Scientist: The target is the SCP2 sterol-binding domain-containing protein from Hydrogenobacter thermophilus.

Target sequence: MKASTDDFLRELKLIAHHMEEAYRSKLESITSPLLLVIRLPDGTDARFVISKRGIKLYQEEQDIPQKIFITYRDFMRVLEKPSRALRYIFEGKIKVVGDYRILMKIFENTL

Starting nanobody, numbered sequentially like the target: DVQLQASGGGSVQAGGSLRLSCVASQNISRFFFMGWYRQVPGSQRERVALISSDETSYAGSVEGRFTISRDNAKNSIYLQMNNLKPEDSAVYYCRARSGRSYWGQGTQVTVSS

The two are predicted to dock like this:
Amino acid sequence: MKASTDDFLRELKLIAHHMEEAYRSKLESITSPLLLVIRLPDGTDARFVISKRGIKLYQEEQDIPQKIFITYRDFMRVLEKPSRALRYIFEGKIKVVGDYRILMKIFENTL
Amino acid sequence: DVQLQASGGGSVQAGGSLRLSCVASQNISRFFFMGWYRQVPGSQRERVALISSDETSYAGSVEGRFTISRDNAKNSIYLQMNNLKPEDSAVYYCRARSGRSYWGQGTQVTVSS
């Protein structure tokens, strides 16, 4: 299968919807939005804003200082086993920009 | 581990219909989504249809002709394929997605002119 950017985005949107339902109360406690940047296998990026309003596609007029960069493959491995997130940060598979303590609190709560 | 069993393939004349079934060994509500993919020899698998709790998505080439559905009580998803065309001939695979992908064995669909 030659997967298009659209195919990967469709999968990620379905995952985002599931995560909104599973983590509604934790999302509502977020005080600062987070930009999740996922490098797709075709070399383009998918960008989602994680906030108390949910997990939505990024609109470029927003300035979001808290950022996470991860490949699609590594993102899926973290979804399978969330404890991988801290190891992947140390290994450089996850790049974190902004106040890491806010980001680590979010990861702790989802683990 | 998760096992997926796809069935319902067969041979049909163009314009005909088939219904595919996929049964999971676990409760399907645990997956982010499930879906159907198809593959012809020498090509990669392509998405046909995806289904989550409330949403469906279709490849443009099958939209309006194929319908994906799910039955949580039977841990199953289905693909109703109407108005079949020779280009729909392929091995169809069921997929379930959590943090990991699970794939069923394929079921052959052959559509004759």
């Amino acid at each position: 299968m030659k997967a298009s950017t659209d195919d990967f985005l469709r999968e990620l949107k379905l995952i985002a919807h599931h995560m909104e339902e599973a983590y509604r109360s934790k999302l509502e406690s977020i005080t600062s939005p987070l930009l999740l940047v996922i490098r797709l296998p075709d070399g383009t990026d998918a960008r989602f804003v994680i906030s108390k309003r949910g997990i939505k596609l990024y609109q470029e007029e927003q300035d979001i200082p808290q950022k996470i960069f991860i490949t699609y493959r590594d993102f899926m491995r973290v979804l399978e086993k969330p404890s991988r997130a801290l190891r992947y940060i140390f290994e450089g598979k996850i790049k974190v920009v902004g106040d890491y303590r806010i980001l680590m609190k979010i990861f702790e709560n989802t683990l | 581990d998760v096992q997926l069993q796809a069935s319902g393939g067969g041979s049909v004349q163009a314009g005909g219909s088939l219904r595919l079934s996929c049964v999971a060994s676990q409760n399907i509500s645990r997956f982010f989504f499930m879906g159907w993919y198809r593959q012809v020899p020498g090509s990669q698998r392509e998405r046909v249809a995806l289904i989550s709790s409330d949403e469906t998505s279709y490849a443009g080439s099958v939209e309006g002709r194929f319908t994906i559905s799910r039955d949580n009580a039977k841990n199953s998803i289905y693909l109703q394929m109407n108005n079949l065309k020779p280009e729909d001939s392929a091995v169809y695979y069921c997929r379930a997605r959590s943090g990991r992908s699970y794939w069923g064995q394929g079921t052959q669909v052959t559509v004759s002119s």

Colleague: All structures and binding changes here come from computer predictions, not measurements.

Scientist: The first trial is F33W. In the binder's CDR1, F33 rests against the target's E11 and L14. How does the edit affect predicted recognition?

Colleague: Recognition suffers badly, and the model finds no reliable pose. The larger indole ring may not fit against this helix. F33 stays.

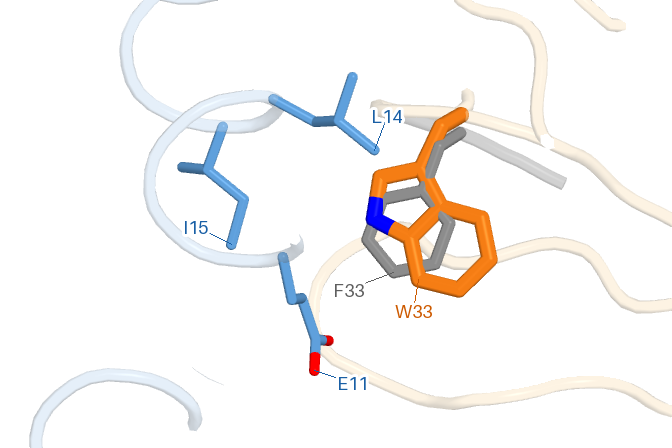
F33W near target E11, L14 and I15, with the old side chain gray, the new one orange and target residues blue. Only one of the repeated predictions is pictured each time, with dashes for its possible hydrogen bonds; the text goes by what most predictions agree on, which may be fewer bonds.

Scientist: In CDR2, S53 grazes the target's H17, and E55 grazes its L14. Does S53G/E55L retain less predicted affinity than the parent sequence?

Colleague: No, it holds more and becomes the parent sequence. G53 makes no lasting contact, but L55 packs against L14 and H17, and the binder's S52 gains a hydrogen bond to L14's backbone. Leucine plausibly suits that nonpolar surface better than glutamate, though the edits aren't tested separately.

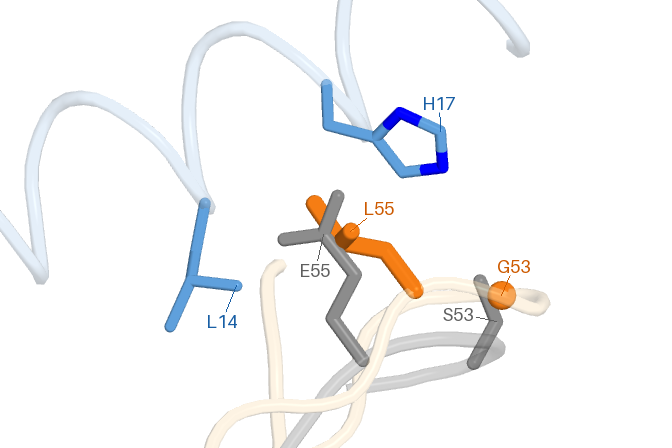
S53G/E55L with target L14 and H17.

Scientist: Is F31W/F33W predicted to bind better, worse or the same? F31's backbone hydrogen-bonds to the target's H18, while F33 lies against E11 and L14.

Colleague: Far worse, with no dependable pose, so both are dropped. F33W alone already does this, which leaves F31W's effect unknown.

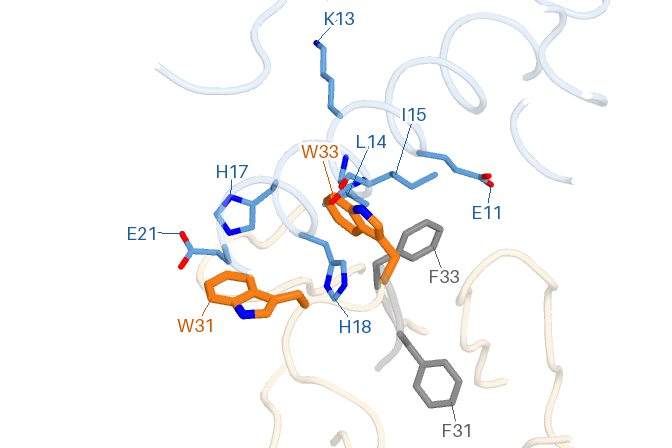
F31W/F33W overlaid on the earlier design's pose, with target residues including E11, L14 and H18.

Scientist: S98, in CDR3, has no stable contact with the target. Where does S98T land relative to the parent sequence?

Colleague: Above it in the predictions, so it is carried forward. T98 hydrogen-bonds to the target's E80. Threonine keeps the hydroxyl, and its branching may help hold that group toward the carboxylate.

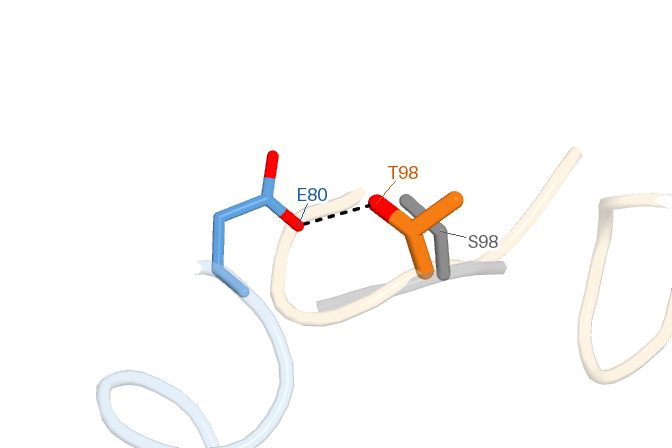
S98T with target E80.

Scientist: Next door, G99 bonds through its backbone to the target's E80, and R100 leans on the same residue. What does G99Q/R100G do to modelled recognition?

Colleague: It suffers, and the pair is discarded. Q99 touches E80, but G100 loses contact and T98's hydrogen bond disappears. The binder's D54 gains a bond to target H17 while nearing the like-charged E21. Losing polar partners for E80 probably hurts, though neither edit can be singled out.

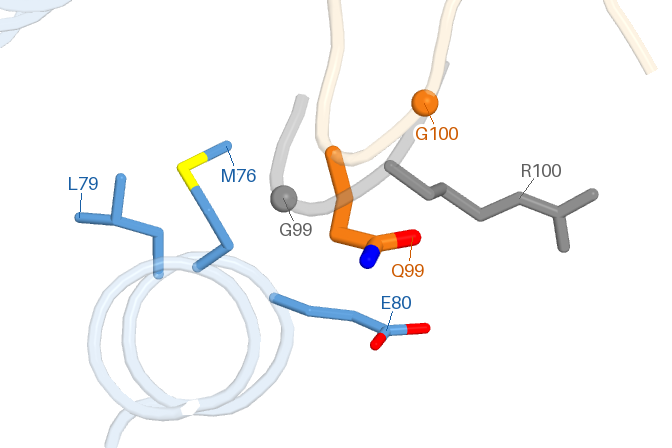
G99Q/R100G with target M76, L79 and E80.

Scientist: In the current parent sequence, F33 covers the target's E11, L14 and I15. Is F33S expected to retain less affinity?

Colleague: Yes, far less, so F33 remains. Serine reaches only L14, and a new bond from binder D54 to target H17 doesn't compensate. With tryptophan also faring badly, this site seems to need a closely fitting side chain.

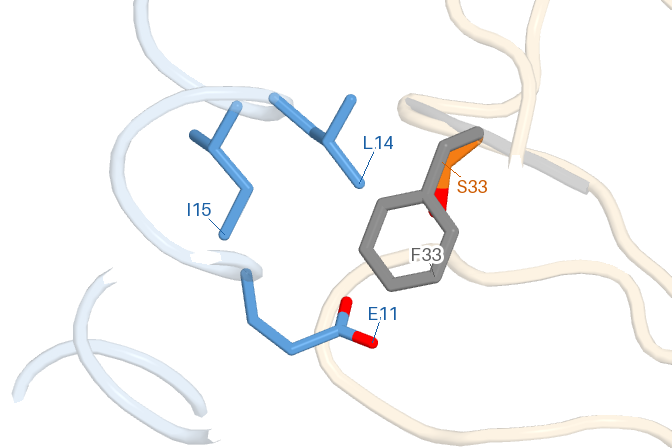
F33S with target E11, L14 and I15.

Scientist: Is F31L better, worse or the same for predicted binding? F31's link to the target is that backbone bond to H18.

Colleague: About the same, and the parent sequence stands. L31 keeps the bond, which presumably doesn't depend on a ring. In CDR2, S52 loses a backbone bond to target H17, while D54 gains a bond to it and approaches E21.

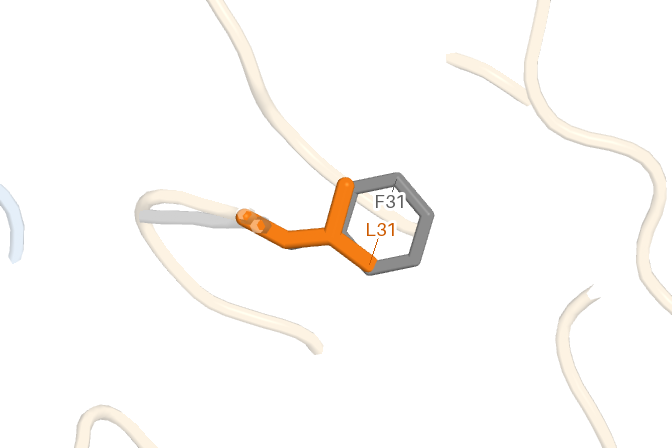
F31L, with no target residue close enough to draw.

Scientist: R97 in CDR3 only brushes the target's E11, Y72 and M76. Where does the model place R97G against the parent sequence?

Colleague: Far below it, without a trustworthy pose, so R97 stays. Such light contacts don't explain the loss. Arginine may support the loop's shape, or glycine may make it too flexible.

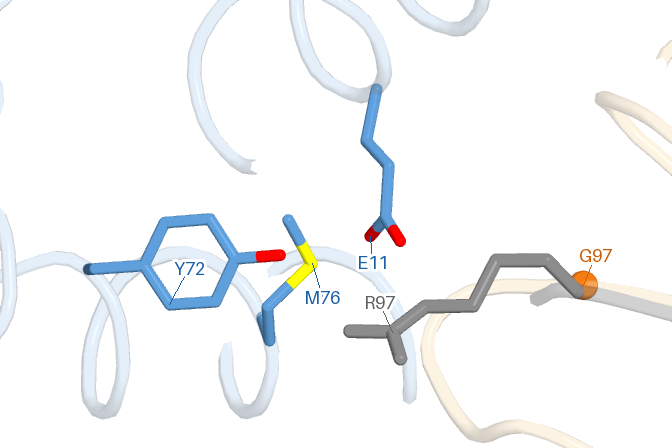
R97G overlaid on the earlier design's pose, with target E11, Y72 and M76.

Scientist: S29 in CDR1 skims the target's H18, and R95 in CDR3 forms a salt bridge with its E11. How does S29F/R95S affect predicted recognition?

Colleague: Recognition drops sharply, and neither edit is kept. F29 still only skims H18, while S95 has no steady partner. The binder's F31 and S52 also lose backbone bonds to H18 and H17. The missing salt bridge is a likely cause, but S29F may contribute.

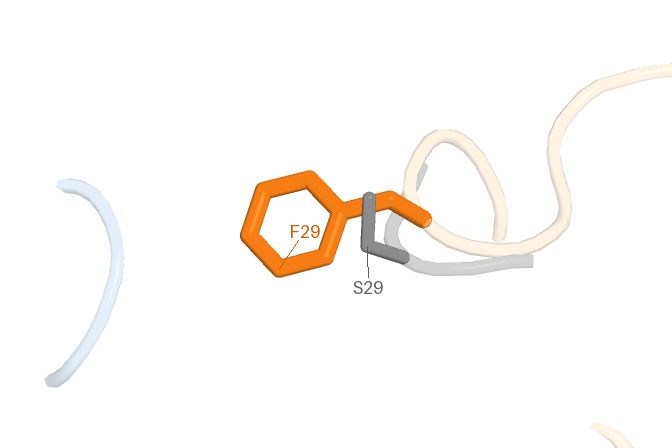
S29F, with no target residue close enough to draw.

Scientist: L55 sits against the target's L14 and H17, and G99's backbone bonds to its E80. Does L55F/G99L retain less computed affinity?

Colleague: Yes, much less, so the parent sequence is unchanged. F55 keeps the same partners, L99 meets M76, L79 and E80, and binder R97 bonds to target Y72. However, T98 loses its bond to E80, and F33 loses I15. The extra bulk may displace useful contacts, though either edit could be responsible.

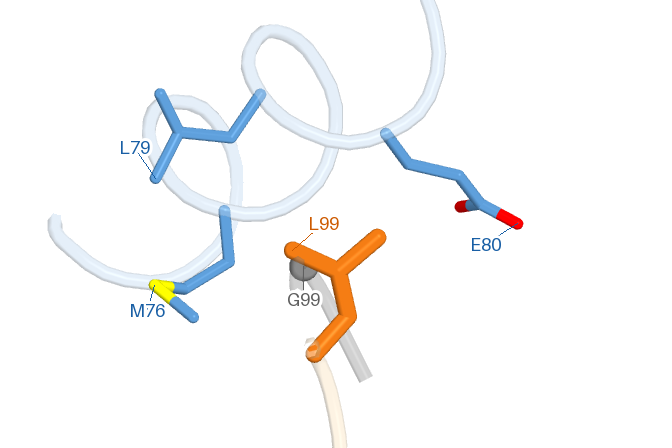
G99L with target M76, L79 and E80.

Scientist: R30 in CDR1 lightly touches the target's H18, and F33 covers E11, L14 and I15. Is R30L/F33R predicted to be better, worse or the same?

Colleague: Far worse, with no convincing pose, and both are set aside. Arginine might seem a partner for E11, but it would put a charge against nonpolar L14 and I15. That is a plausible explanation, with R30L's share unknown.

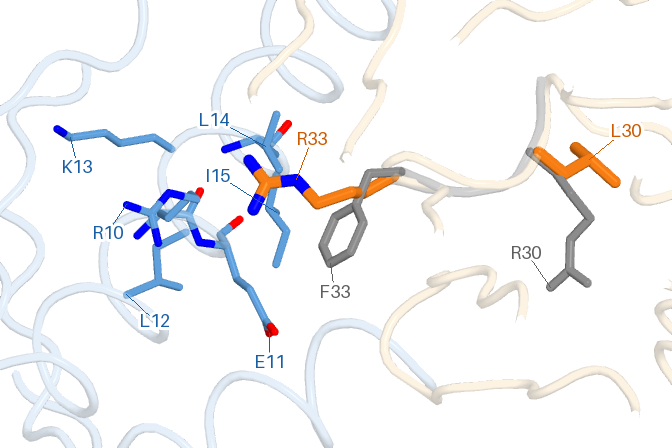
R30L/F33R overlaid on the earlier design's pose, with target residues including E11, L14 and I15.

Scientist: D54 in CDR2 has only a glancing contact with the target's H17. Where does D54N land in the predictions?

Colleague: On par with the parent sequence, which keeps D54. Asparagine touches H17 just as lightly, so the charge here appears to matter little.

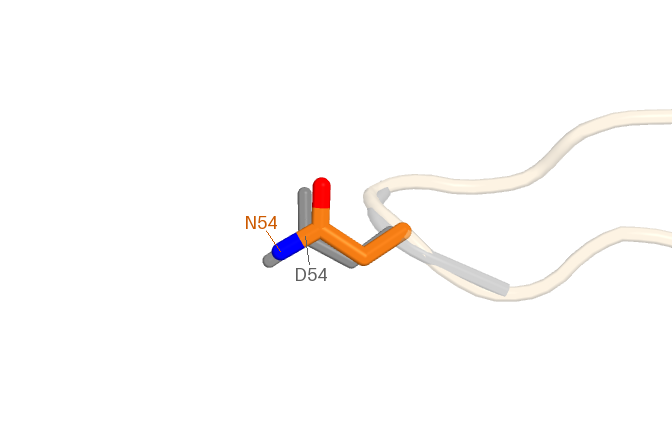
D54N, with no target residue close enough to draw.

Scientist: What is the effect of L55G on modelled recognition, given that leucine lies against the target's L14 and H17?

Colleague: It suffers greatly, and no reliable pose emerges. L55 stays. Glycine removes the side chain covering that patch and may also loosen CDR2.

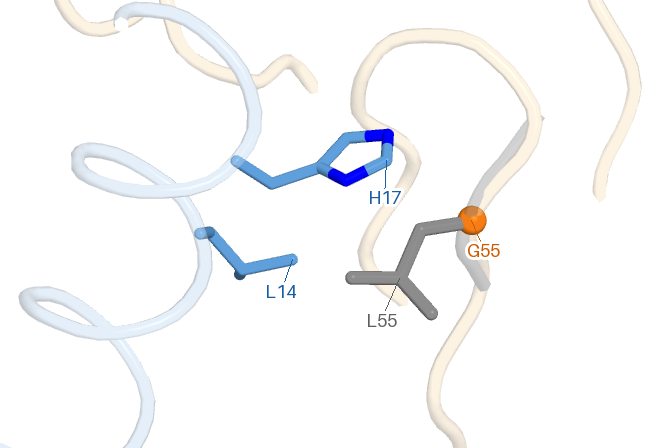
L55G overlaid on the earlier design's pose, with target L14 and H17.

Scientist: F31L/L55G changes both the residue whose backbone bonds to the target's H18 and the one covering L14 and H17. Is it expected to retain less affinity?

Colleague: Yes, far less, and it is dropped. The binder shifts: L31 loses its contact, G55 grazes target H18, A22 and Y23, and binder F32 leaves H18 and picks up E80. Judging by the single edits, L55G is the likely cause.

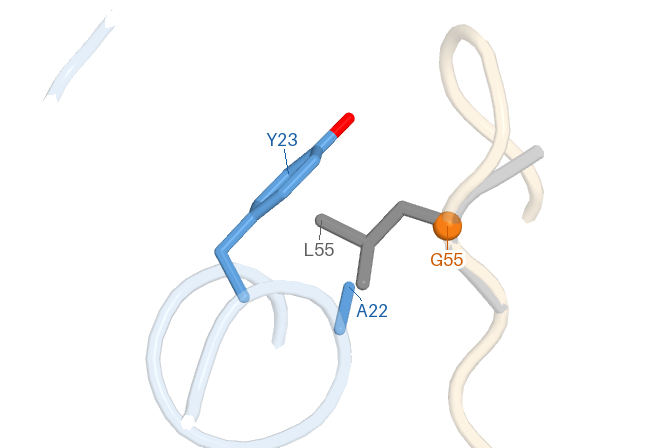
L55G with target A22 and Y23, the old binder overlaid on the new pose.

Scientist: F32 in CDR1 nestles against the target's I15, H18, M19 and L79, while R95 pairs with E11. Is F32L/R95F better, worse or the same in the model?

Colleague: Far worse, so neither edit goes forward. L32 keeps those contacts except M19, while F95 has no stable contact. Both variants lacking R95 fare badly, which points to its salt bridge, although each carries a second edit.

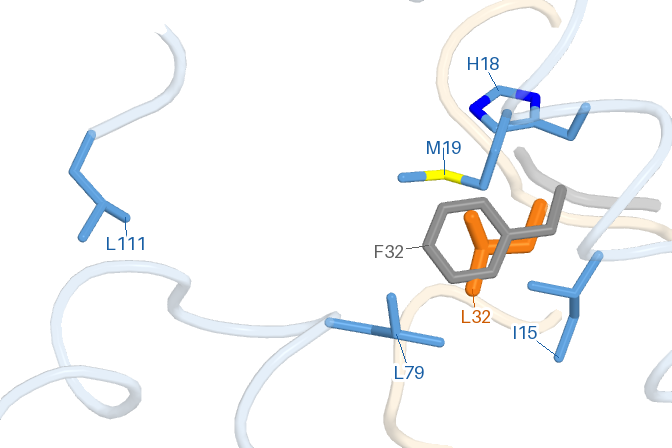
F32L with target residues including I15, H18, M19 and L79.

Scientist: S57 in CDR2 now just brushes the target's R10. Where does S57D land relative to the parent sequence?

Colleague: Above it in predicted binding, and it becomes the new parent sequence. D57 packs against R10 and forms a salt bridge. The framework gains too: Y37 hydrogen-bonds to target E11, Q44 bonds to K2's backbone, and R47 pairs with D6. The negative charge may also ease repulsion between the binder's R47 and the target's R10.

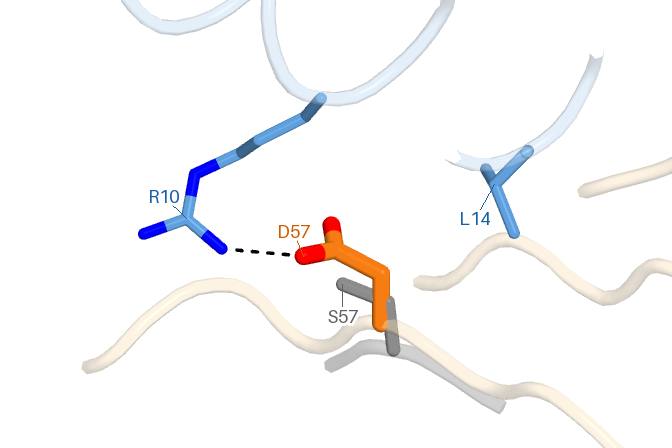
S57D with target R10 and L14.

Scientist: With D57 packed against the target's R10 and paired with its charge, what does D57V do to predicted recognition?

Colleague: It suffers, so D57 stays. Valine still touches R10 but cannot form the salt bridge, and the Y37 link to target E11 and R47 link to D6 vanish. That suggests charge matters here beyond simple contact.

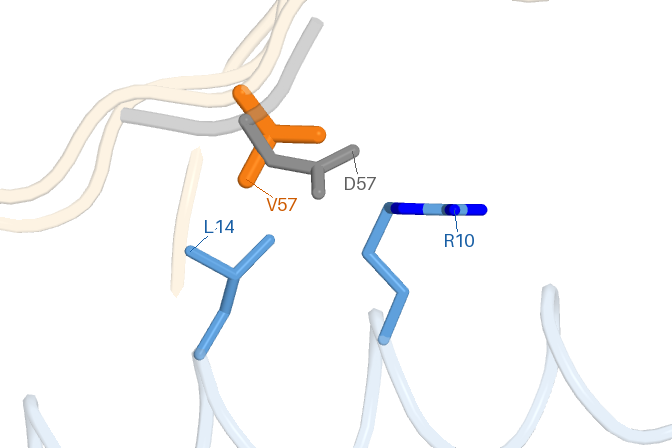
D57V with target R10 and L14.

Scientist: Does F32L alone retain less predicted affinity? The phenylalanine meets the target's I15, H18, M19 and L79.

Colleague: No, it retains about the same, and the parent sequence keeps F32. Leucine holds I15 and H18 but gives up M19 and L79, so a smaller hydrophobic group seems adequate. This makes R95F the likelier cause of the earlier pair's loss, although the parent sequence has changed since.

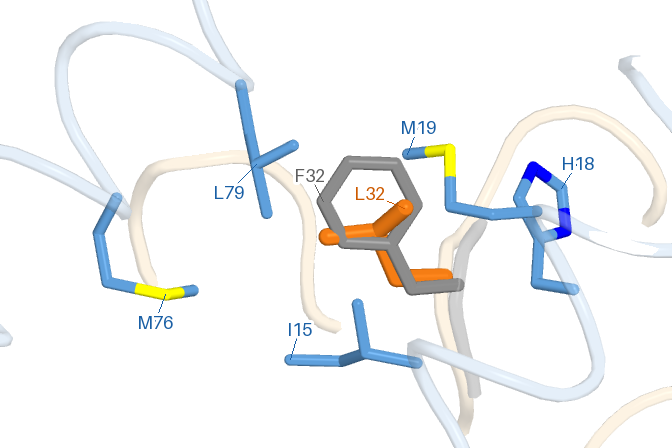
F32L with target I15, H18, M19, M76 and L79.

Scientist: Is F33H predicted to bind better, worse or the same, with F33 lying across the target's E11, L14 and I15?

Colleague: Worse, so F33 is kept, though the drop is milder than with serine or tryptophan. Histidine holds E11 and L14 but loses I15, and binder Q44 loses its bond to target K2. A flat ring probably preserves part of the fit, but this one is smaller and more polar.

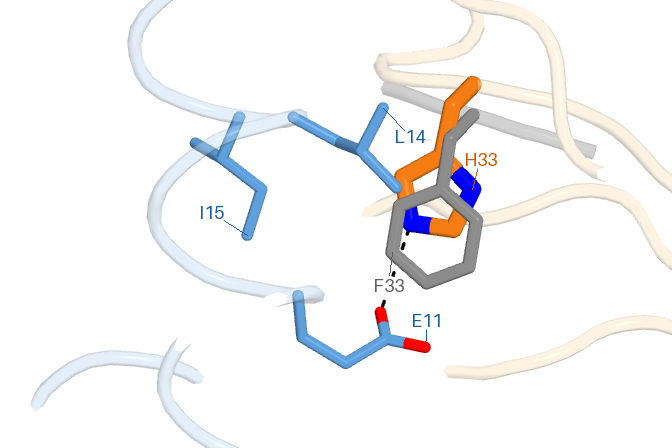
F33H with target E11, L14 and I15.

Scientist: Which design comes out best overall?

Colleague: The one carrying S53G/E55L/S57D/S98T. It is predicted to bind far better than the starting nanobody, with a confidently modelled interface.

Final sequence: DVQLQASGGGSVQAGGSLRLSCVASQNISRFFFMGWYRQVPGSQRERVALISGDLTDYAGSVEGRFTISRDNAKNSIYLQMNNLKPEDSAVYYCRARTGRSYWGQGTQVTVSS

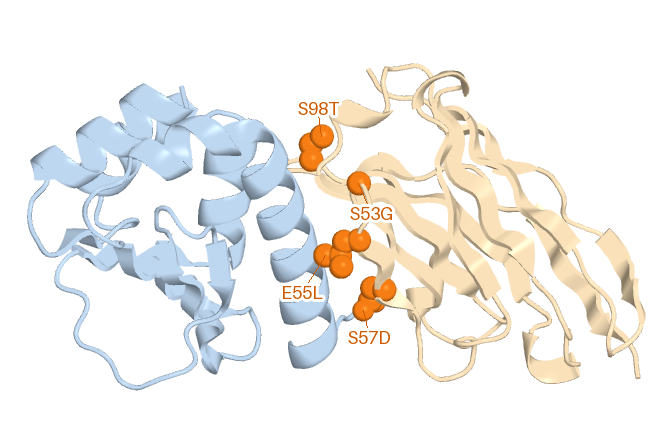
The final complex, with the target pale blue, the binder pale orange and side chains that differ from the start as orange spheres.

Scientist: So what does this target want from a binder?

Colleague: The predictions favor close-fitting hydrophobic side chains over the target's L14 and I15. Phenylalanine at binder position 33 beats every replacement tried, and leucine at 55 covers L14 and H17. Positions 31 and 32 each accept phenylalanine or leucine, and 54 accepts aspartate or asparagine.

Around that patch, they favor complementary charges and hydrogen bonds. Aspartate at 57 pairs with the target's R10, arginine at 95 with E11, and framework R47 with D6 and D7. The target's E80 is held by T98's hydroxyl, G99's backbone and R100's charge. R97, resting on M76, is worth keeping despite its modest contacts.

They argue against a larger, smaller or more polar residue at 33, glycine at 55 or 97, and valine at 57. Replacing R95 or disturbing G99 and R100 also looks unfavorable, though that evidence comes only from paired edits.